# A nanobody on a PTS IIB subunit: side chains at the interface

## The starting design and how it sits

The target is a PTS sugar transporter subunit IIB from *Fannyhessea vaginae*; the sequence used may be one domain of it. Proteins of this family relay phosphate during bacterial sugar uptake.

Target sequence: MVKILLACSAGMSTSLLVNKMQTYAASKNIDASIEAKPVIEAKRCMNEWDIVLLGPQVRYMCKDFSELADESTCVDVIPPVSYGTMNGEAVVQFALEHLSNVTENK

The binder is a nanobody, a single antibody domain that reaches its target mainly through three loops, CDR1, CDR2 and CDR3.

Starting binder sequence: QVQLAESGGGLVQPGGSLRLSCSASGGISFLFIMGWYRQAPGKQRELVASINPLLGDRTNYADSVKGRFTISRDNVEKRVYLEMNNLKPEDTAVYYCNARRVRLEYWGQGTQVTVSS

The two are predicted to dock like this:
Amino acid sequence: MVKILLACSAGMSTSLLVNKMQTYAASKNIDASIEAKPVIEAKRCMNEWDIVLLGPQVRYMCKDFSELADESTCVDVIPPVSYGTMNGEAVVQFALEHLSNVTENK
Amino acid sequence: QVQLAESGGGLVQPGGSLRLSCSASGGISFLFIMGWYRQAPGKQRELVASINPLLGDRTNYADSVKGRFTISRDNVEKRVYLEMNNLKPEDTAVYYCNARRVRLEYWGQGTQVTVSS
């Protein structure tokens, strides 16, 4: 099971994007756990996740998250177009490709 | 801790076949990229084959083994296999199982494959 955490700014829910990501993953038989949390909460639990994707509004925190990541956790930023269009397929594909690229280029 | 154990190595004649198996235990995730590497005496260790579950079990092979070797995995049993066909003396090496996830990497102790008349 791949564990994907979206870290976002407080306020409006990203539940629609999470739902679309979960729907895509299920349709492709991808065994994934996908959740969204505010950045403060995400920092506290981030190392329980395989990849943490920051929302574009909080991309300035990417360095901070990367410094907190242990050896088992990857950090990146959601592509702004995929986020803005709520493209769940694109975000899942981005997560899997980025995680794969980091692992392969070790 | 993840532990990898190889089996199936041995002595075989040129043109022969072997099947290597790697079992994984201890904390291994189904998301590890699994691979086989080999090291001949006096040479650097080289990738032979890898299988990536994150990309639908996409495989990669060294040019020297394409068409002769096949990597596969059993996610339920947490095993990875290397089917080696049409073996050549140049394939003689110690073969190592490898598992990678993000920045984590684990190696088996290796199994000897010798291709000789």

Residues are numbered sequentially along each chain shown, not by an antibody scheme. Structures and outcomes alike are computed here, not measured, and whether any of these designs really binds is unknown.

In the starting model, CDR1 places Leu31 against target Met1 and Val2, and Ile33 against target Thr103 and Glu104. CDR2 lies on the target's C-terminal helix: Asn52 hydrogen-bonds to target Ser100 and Glu104, Leu54 and Leu55 pack around target Leu99 and Ser100, and Arg58 forms a salt bridge with target Glu104. CDR3 runs along the target's 70–74 segment through Val102, Arg103 and Leu104, while its Arg100 bonds to the backbone of target Thr103 and its Arg101 pairs with target Asp50.

## CDR2 and CDR1: the helix and the target's first residues

The first step is N52T, in CDR2. Asn52 hydrogen-bonds to target Ser100 and Glu104, two polar residues on the helix. With threonine, the design ranks far worse, so Asn52 stays. The model offers no dependable placement for the variant, and new contacts cannot be read. Threonine is also polar, but its shorter side chain may not serve both partners.

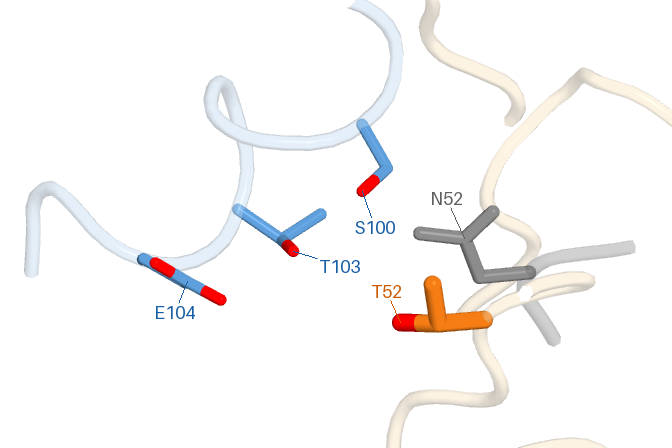
Close-up of N52T with target Ser100, Thr103 and Glu104 drawn; the old side chain is gray, the new one orange and the target's residues blue. The close-ups each come from a single predicted structure, whose polar contacts are dashed; the discussion ignores those that don't recur across predictions.

The next step is L31D, in CDR1. Leu31 rests on target Met1 and Val2, both apolar. Predicted affinity is far lower with aspartate, and the starting design remains the best design so far. No reliable pose emerges. A likely reason is that a charged side chain is a poor partner for this greasy pair.

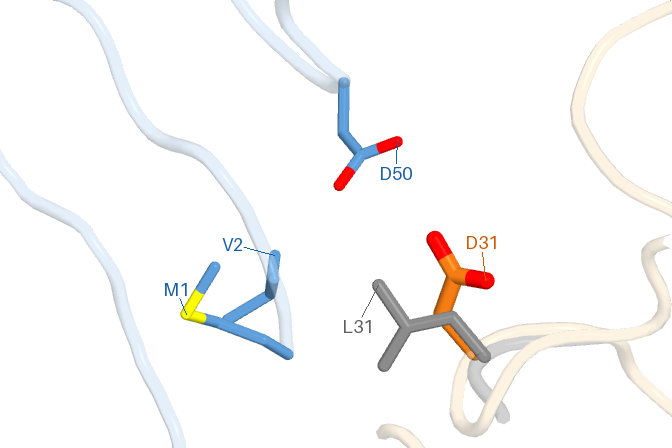
Close-up of L31D, laid onto the earlier design's pose, with target Met1, Val2 and Asp50 drawn.

N52Q returns to the CDR2 position that bonds to target Ser100 and Glu104. Glutamine carries the same amide group as asparagine on a longer side chain. The calculation strongly disfavors it, and Asn52 is kept. The binding pose is again uncertain, so the inference is limited: the extra length may not suit the space between binder and helix.

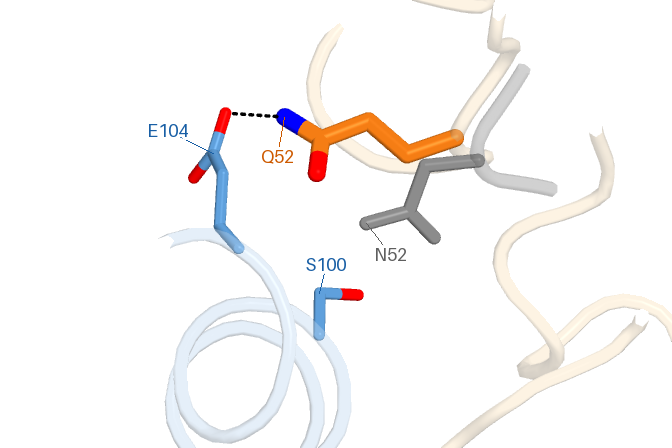
Close-up of N52Q with target Ser100 and Glu104 drawn.

## CDR3 along the target's 70–74 segment

R103G concerns the most connected residue of CDR3. The side chain of Arg103 hydrogen-bonds to the backbone of target Asp70 and Thr73 and packs on target Glu71 and Lys106; its own backbone bonds to that of target Glu71. The glycine variant is predicted to bind far more weakly, and Arg103 stays. Its interface cannot be modelled with confidence. Glycine has no side chain to replace the arginine's bonds and packing, which probably accounts for much of the loss.

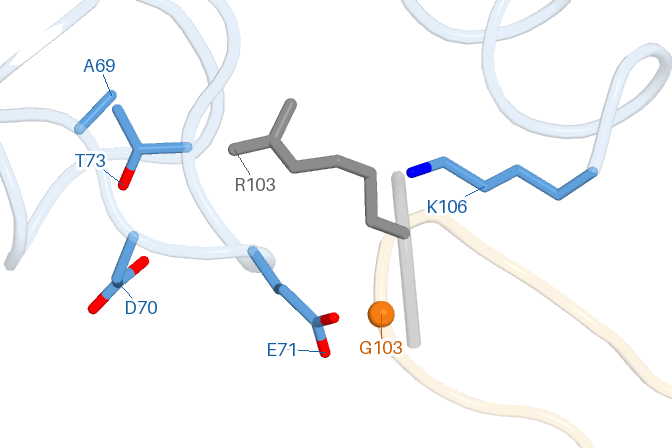
Close-up of R103G with target Ala69, Asp70, Glu71, Thr73 and Lys106 drawn.

R100K swaps one positively charged residue for another. The side chain of Arg100 hydrogen-bonds to the backbone of target Thr103. This replacement ranks better, and Lys100 is carried forward in the new best design so far. Yet Lys100 makes only slight contact with target Thr103 and Glu104, and the arginine's hydrogen bond is gone. The positive charge is kept, but the contacts do not explain the gain.

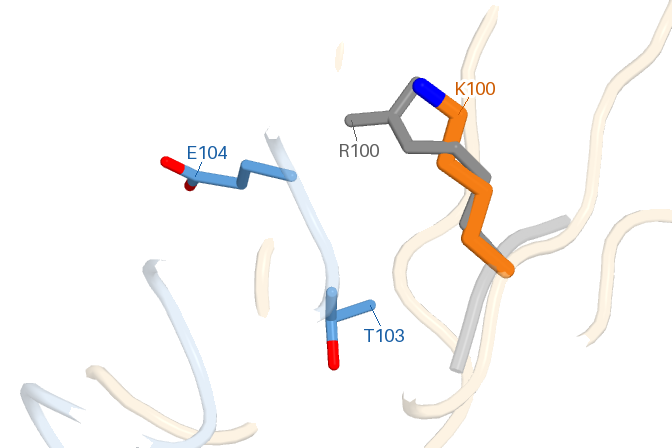
Close-up of R100K with target Thr103 and Glu104 drawn.

L104F enlarges the side chain that packs on target Glu71 and Ser72. Measured against the design with Lys100, predicted affinity is much lower, and Leu104 is retained. The variant yields no trustworthy pose. Phenylalanine is apolar like leucine but bulkier and aromatic, so a lack of room is a reasonable inference.

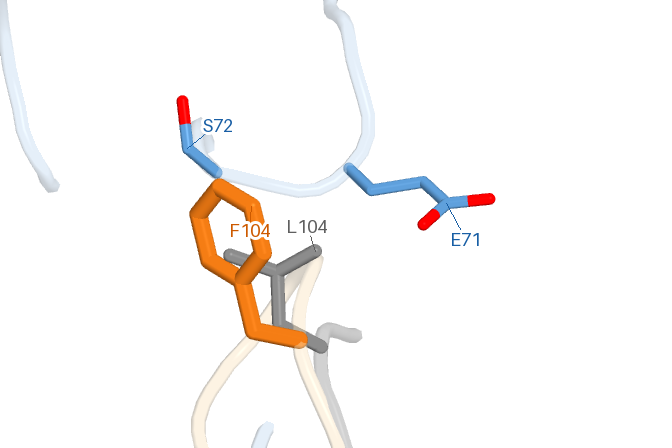
Close-up of L104F, laid onto the earlier design's pose, with target Glu71 and Ser72 drawn.

## CDR2: the polar contact with the helix

N52A removes the polar end of the side chain that hydrogen-bonds to target Ser100 and Glu104. The design ranks far worse, and Asn52 remains. No settled arrangement is found for the variant. Alanine's side chain cannot hydrogen-bond, so both helix contacts would go unreplaced, the likeliest cause of the drop.

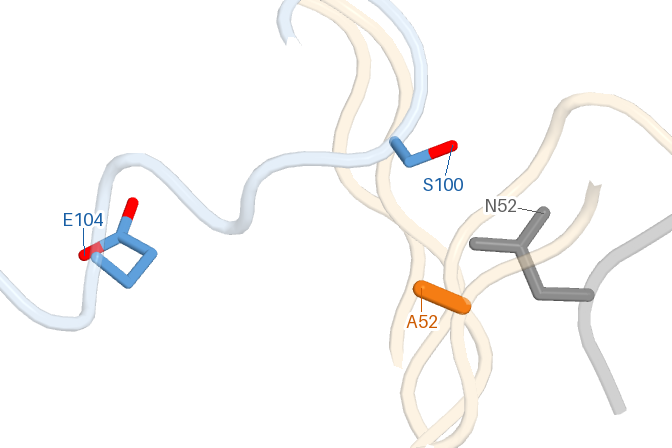
Close-up of N52A with target Ser100 and Glu104 drawn.

## CDR3: charged and apolar contacts

R103I puts a branched apolar residue where arginine's side chain bonds to the backbone of target Asp70 and Thr73 and packs on target Glu71. The calculation disfavors it by a large margin, and Arg103 stays. The variant's pose is too uncertain to interpret. Isoleucine has bulk but neither charge nor hydrogen-bonding ability, so the polar contacts probably have no substitute.

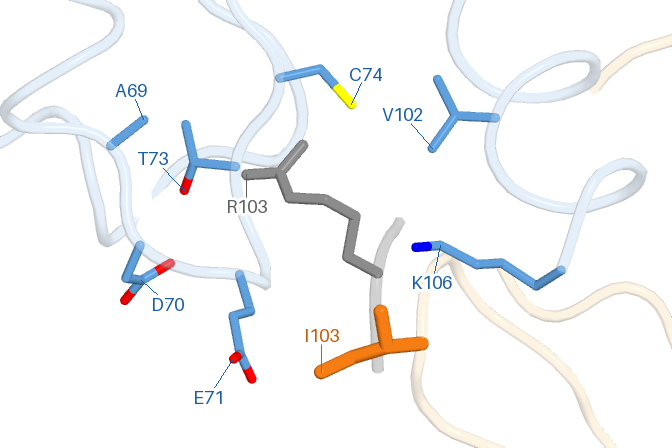
Close-up of R103I with target Ala69, Asp70, Glu71, Thr73, Cys74, Val102 and Lys106 drawn.

V102G changes the neighboring CDR3 residue. The binder's Val102 packs on target Glu71, Ser72 and Thr73, and its backbone hydrogen-bonds to target Thr103. With glycine, the design is predicted to bind far more weakly, and the change is dropped. Contacts cannot be assigned for lack of a firm pose. The loss of the apolar side chain, and with it the packing, is a plausible reason.

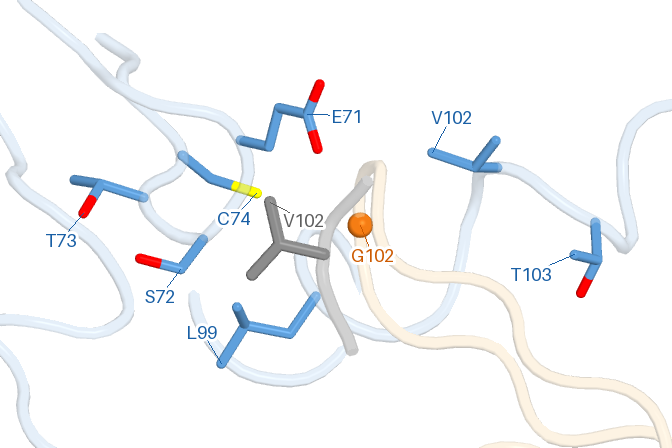
Close-up of V102G with target Glu71, Ser72, Thr73, Cys74, Leu99, Val102 and Thr103 drawn.

R101N acts on the salt bridge between the binder's Arg101 and target Asp50. Asparagine is polar but uncharged. Predicted affinity falls sharply, and Arg101 is kept. The model does not settle on a binding mode. Asparagine cannot form a salt bridge, which probably leaves the aspartate's negative charge without its partner.

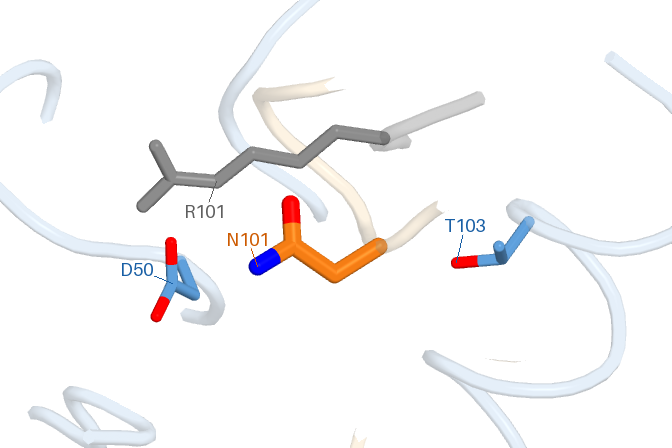
Close-up of R101N with target Asp50 and Thr103 drawn.

L104Y tests tyrosine where leucine packs on target Glu71 and Ser72. The outcome is far worse than the best design so far, which keeps Leu104. As with phenylalanine, no pose can be relied on. Tyrosine is also large and aromatic, and its hydroxyl group brings no evident rescue; size again seems the simplest explanation.

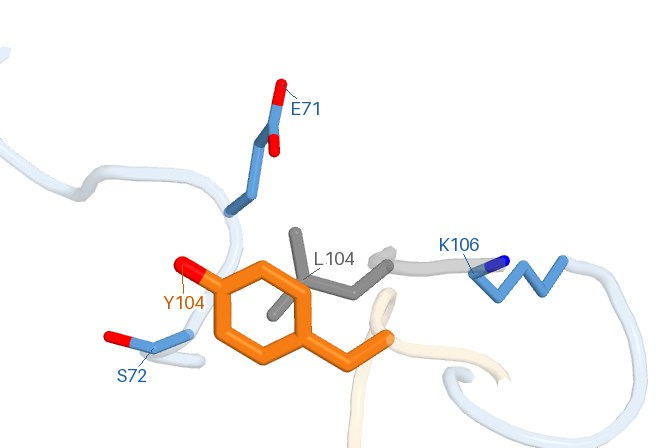
Close-up of L104Y with target Glu71, Ser72 and Lys106 drawn.

R103T offers a small polar side chain in place of the arginine that reaches the backbone of target Asp70 and Thr73 and packs on target Glu71. This variant ranks far worse, and Arg103 remains. Its position on the target is unresolved. Threonine can hydrogen-bond, but it is short and uncharged, and it probably cannot cover the same contacts.

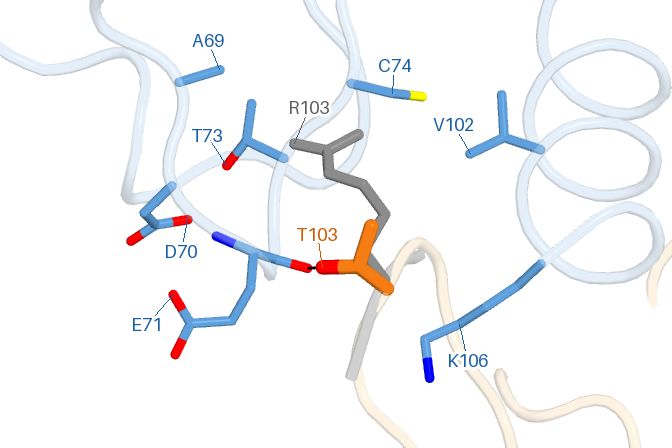
Close-up of R103T with target Ala69, Asp70, Glu71, Thr73, Cys74, Val102 and Lys106 drawn.

V102T is a swap between side chains of similar size, one apolar and one polar. The binder's Val102 packs on target Glu71, Ser72 and Thr73, with a backbone hydrogen bond to target Thr103. The calculation strongly disfavors threonine, and Val102 stays. No clear pose supports a contact-by-contact reading. Since size hardly changes, the added polarity is the likelier problem.

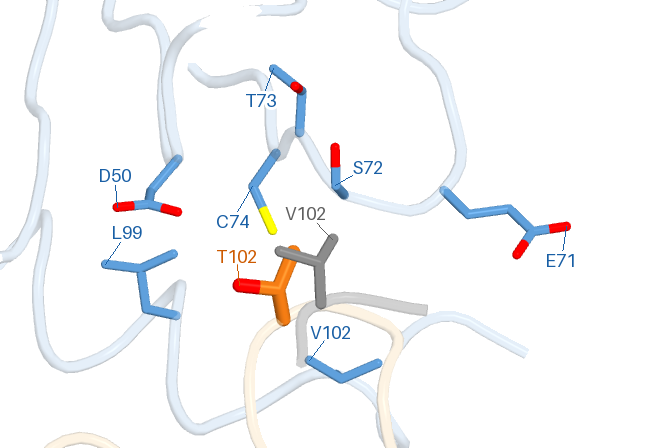
Close-up of V102T with target Asp50, Glu71, Ser72, Thr73, Cys74, Leu99 and Val102 drawn.

## CDR1 beside the target's N-terminus

F30Q replaces an aromatic residue that has no steady contact with the target. The glutamine variant is predicted to bind more tightly, and Gln30 joins Lys100 in the new best design so far. The side chain of Gln30 hydrogen-bonds to the backbone of target Met1 and Val2 and also packs on Met1. Nearby, Leu31 gives up its packing on those two residues, while the binder's Phe32 gains contact with target Asp50. In CDR3, Lys100 now packs on target Thr103 and Arg103 on target Val102, while the binder's Val102 loses target Glu71. The new hydrogen bonds, which phenylalanine's side chain cannot make, are a reasonable source of the gain.

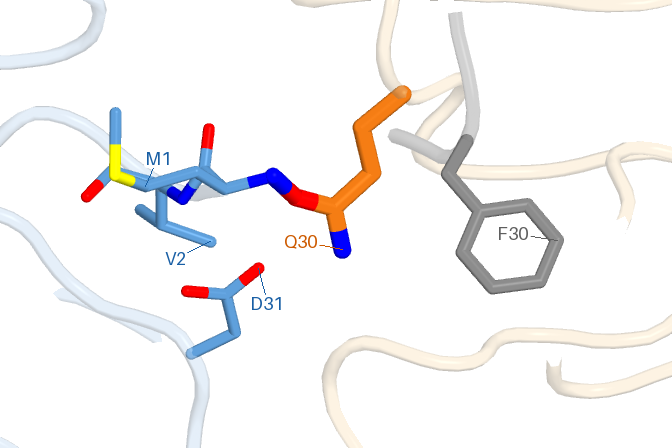
Close-up of F30Q with target Met1, Val2 and Asp31 drawn.

## CDR3: the side chain at position 103

R103L returns to the arginine, which in the current model hydrogen-bonds through its side chain to the backbone of target Thr73, packs on target Glu71 and Val102, and keeps the backbone-to-backbone bond with Glu71. Predicted affinity is far lower with leucine, and Arg103 is retained. The variant's pose is not dependable. Leucine can pack, but it has no polar group to replace the bond to Thr73.

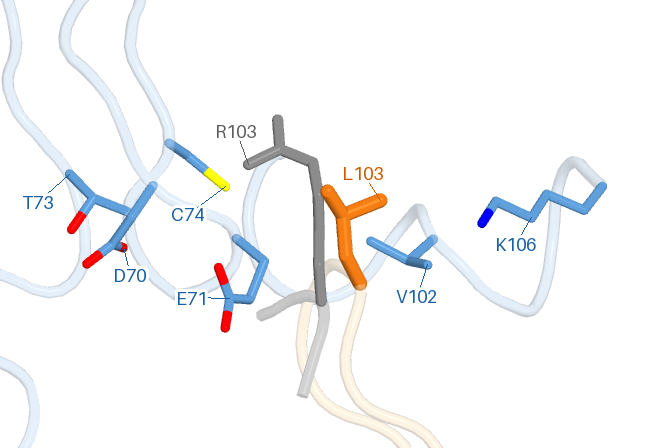
Close-up of R103L with target Asp70, Glu71, Thr73, Cys74, Val102 and Lys106 drawn.

R103K keeps a long, positively charged side chain at the same place, where arginine bonds to the backbone of target Thr73 and packs on target Glu71 and Val102. The design ranks worse, though not drastically so, and Arg103 stays. Here the pose is readable: Lys103 keeps the backbone bond to target Glu71 and the packing on it, but loses the bond to Thr73 and the contact with target Val102. Elsewhere, Leu31 regains target Met1 and Val2, and the binder's Val102 regains Glu71, while Phe32 loses Asp50, Lys100 loses Thr103 and Leu104 loses Ser72. Charge alone apparently does not replace what arginine's larger polar group provides.

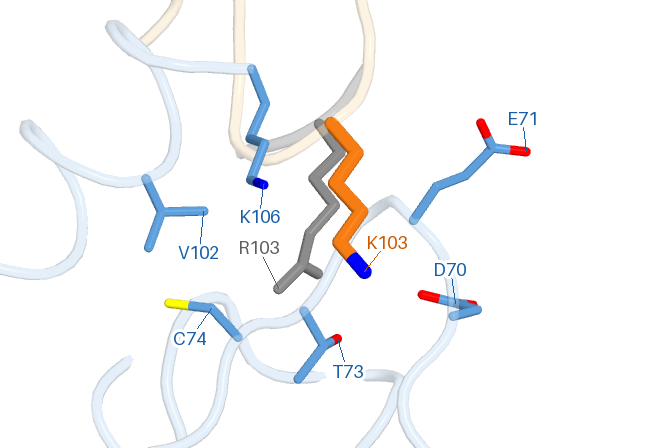
Close-up of R103K with target Asp70, Glu71, Thr73, Cys74, Val102 and Lys106 drawn.

## CDR2: the tip of the loop

P53M exchanges a rigid proline for a flexible, apolar methionine beside the leucines that meet the helix. Pro53 has no steady contact with the target. The replacement is favored by the calculation, and Met53 is carried forward. Met53 does not touch the target steadily either; the one recorded gain is that its neighbor Leu55 now packs on target Leu96. That apolar contact may help, but how the replacement brings it about is not clear.

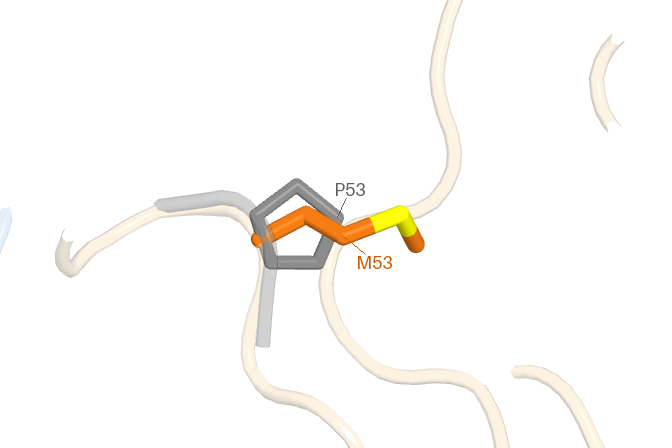
Close-up of P53M; no target residue is close enough to be drawn.

## The final complex

The overall best design is the one reached with P53M. It carries F30Q/P53M/R100K and ranks far better than the starting design, with a confidently predicted interface.

Final binder sequence: QVQLAESGGGLVQPGGSLRLSCSASGGISQLFIMGWYRQAPGKQRELVASINMLLGDRTNYADSVKGRFTISRDNVEKRVYLEMNNLKPEDTAVYYCNAKRVRLEYWGQGTQVTVSS

In this model, Gln30 bonds to the backbone of target Met1, and Phe32 packs on target Val2, Asp50 and Leu99. Leu55 reaches target Leu96, Glu97 and Ser100. Asn52, Arg101, Arg103 and Leu104 hold their main contacts. Neither Lys100 nor Arg58 has a listed contact, so the benefit of R100K remains unexplained.

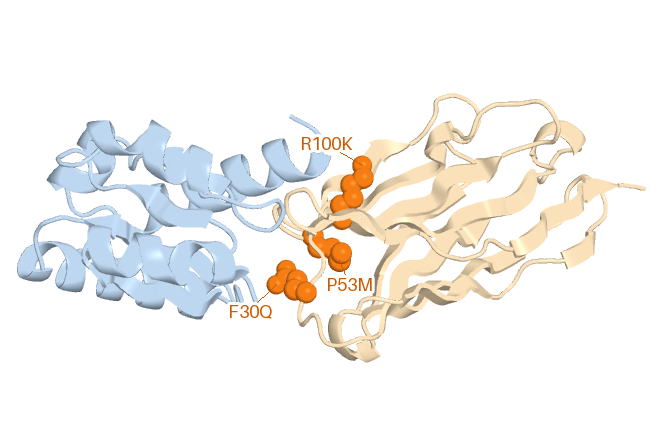
The whole final complex, with the target pale blue, the binder pale orange and the side chains that differ from the start shown as orange spheres.

## What this target wants from a binder

On the C-terminal helix, the predictions favor a polar side chain of asparagine's size at binder position 52, facing target Ser100 and Glu104. Shorter, longer and apolar replacements all rank far worse. Around it, Leu54 and Leu55 supply apolar packing on the helix; neither is tested directly. Methionine at position 53 is favored, though not through any contact of its own.

Along the target's 70–74 segment, position 103 calls for arginine. Lysine is the least costly substitute tried, while glycine, threonine, isoleucine and leucine all fare far worse. Position 102 favors a compact apolar side chain, as valine outranks both glycine and threonine. Position 104 favors leucine over the bulkier phenylalanine and tyrosine. At position 101, a positive charge facing target Asp50 appears valuable, though asparagine is the only alternative tried.

By the target's first residues, a side chain able to hydrogen-bond is favored at position 30. An acidic residue at position 31 is disfavored, at least in the starting design, where that position touches target Met1 and Val2. At position 100, lysine is preferred to arginine for reasons the contacts do not show.

In short, the predictions favor keeping the polar and charged anchors at 52, 101 and 103, keeping the apolar residues at 102 and 104 compact, and looking for gains at positions where the existing side chain does little at the interface.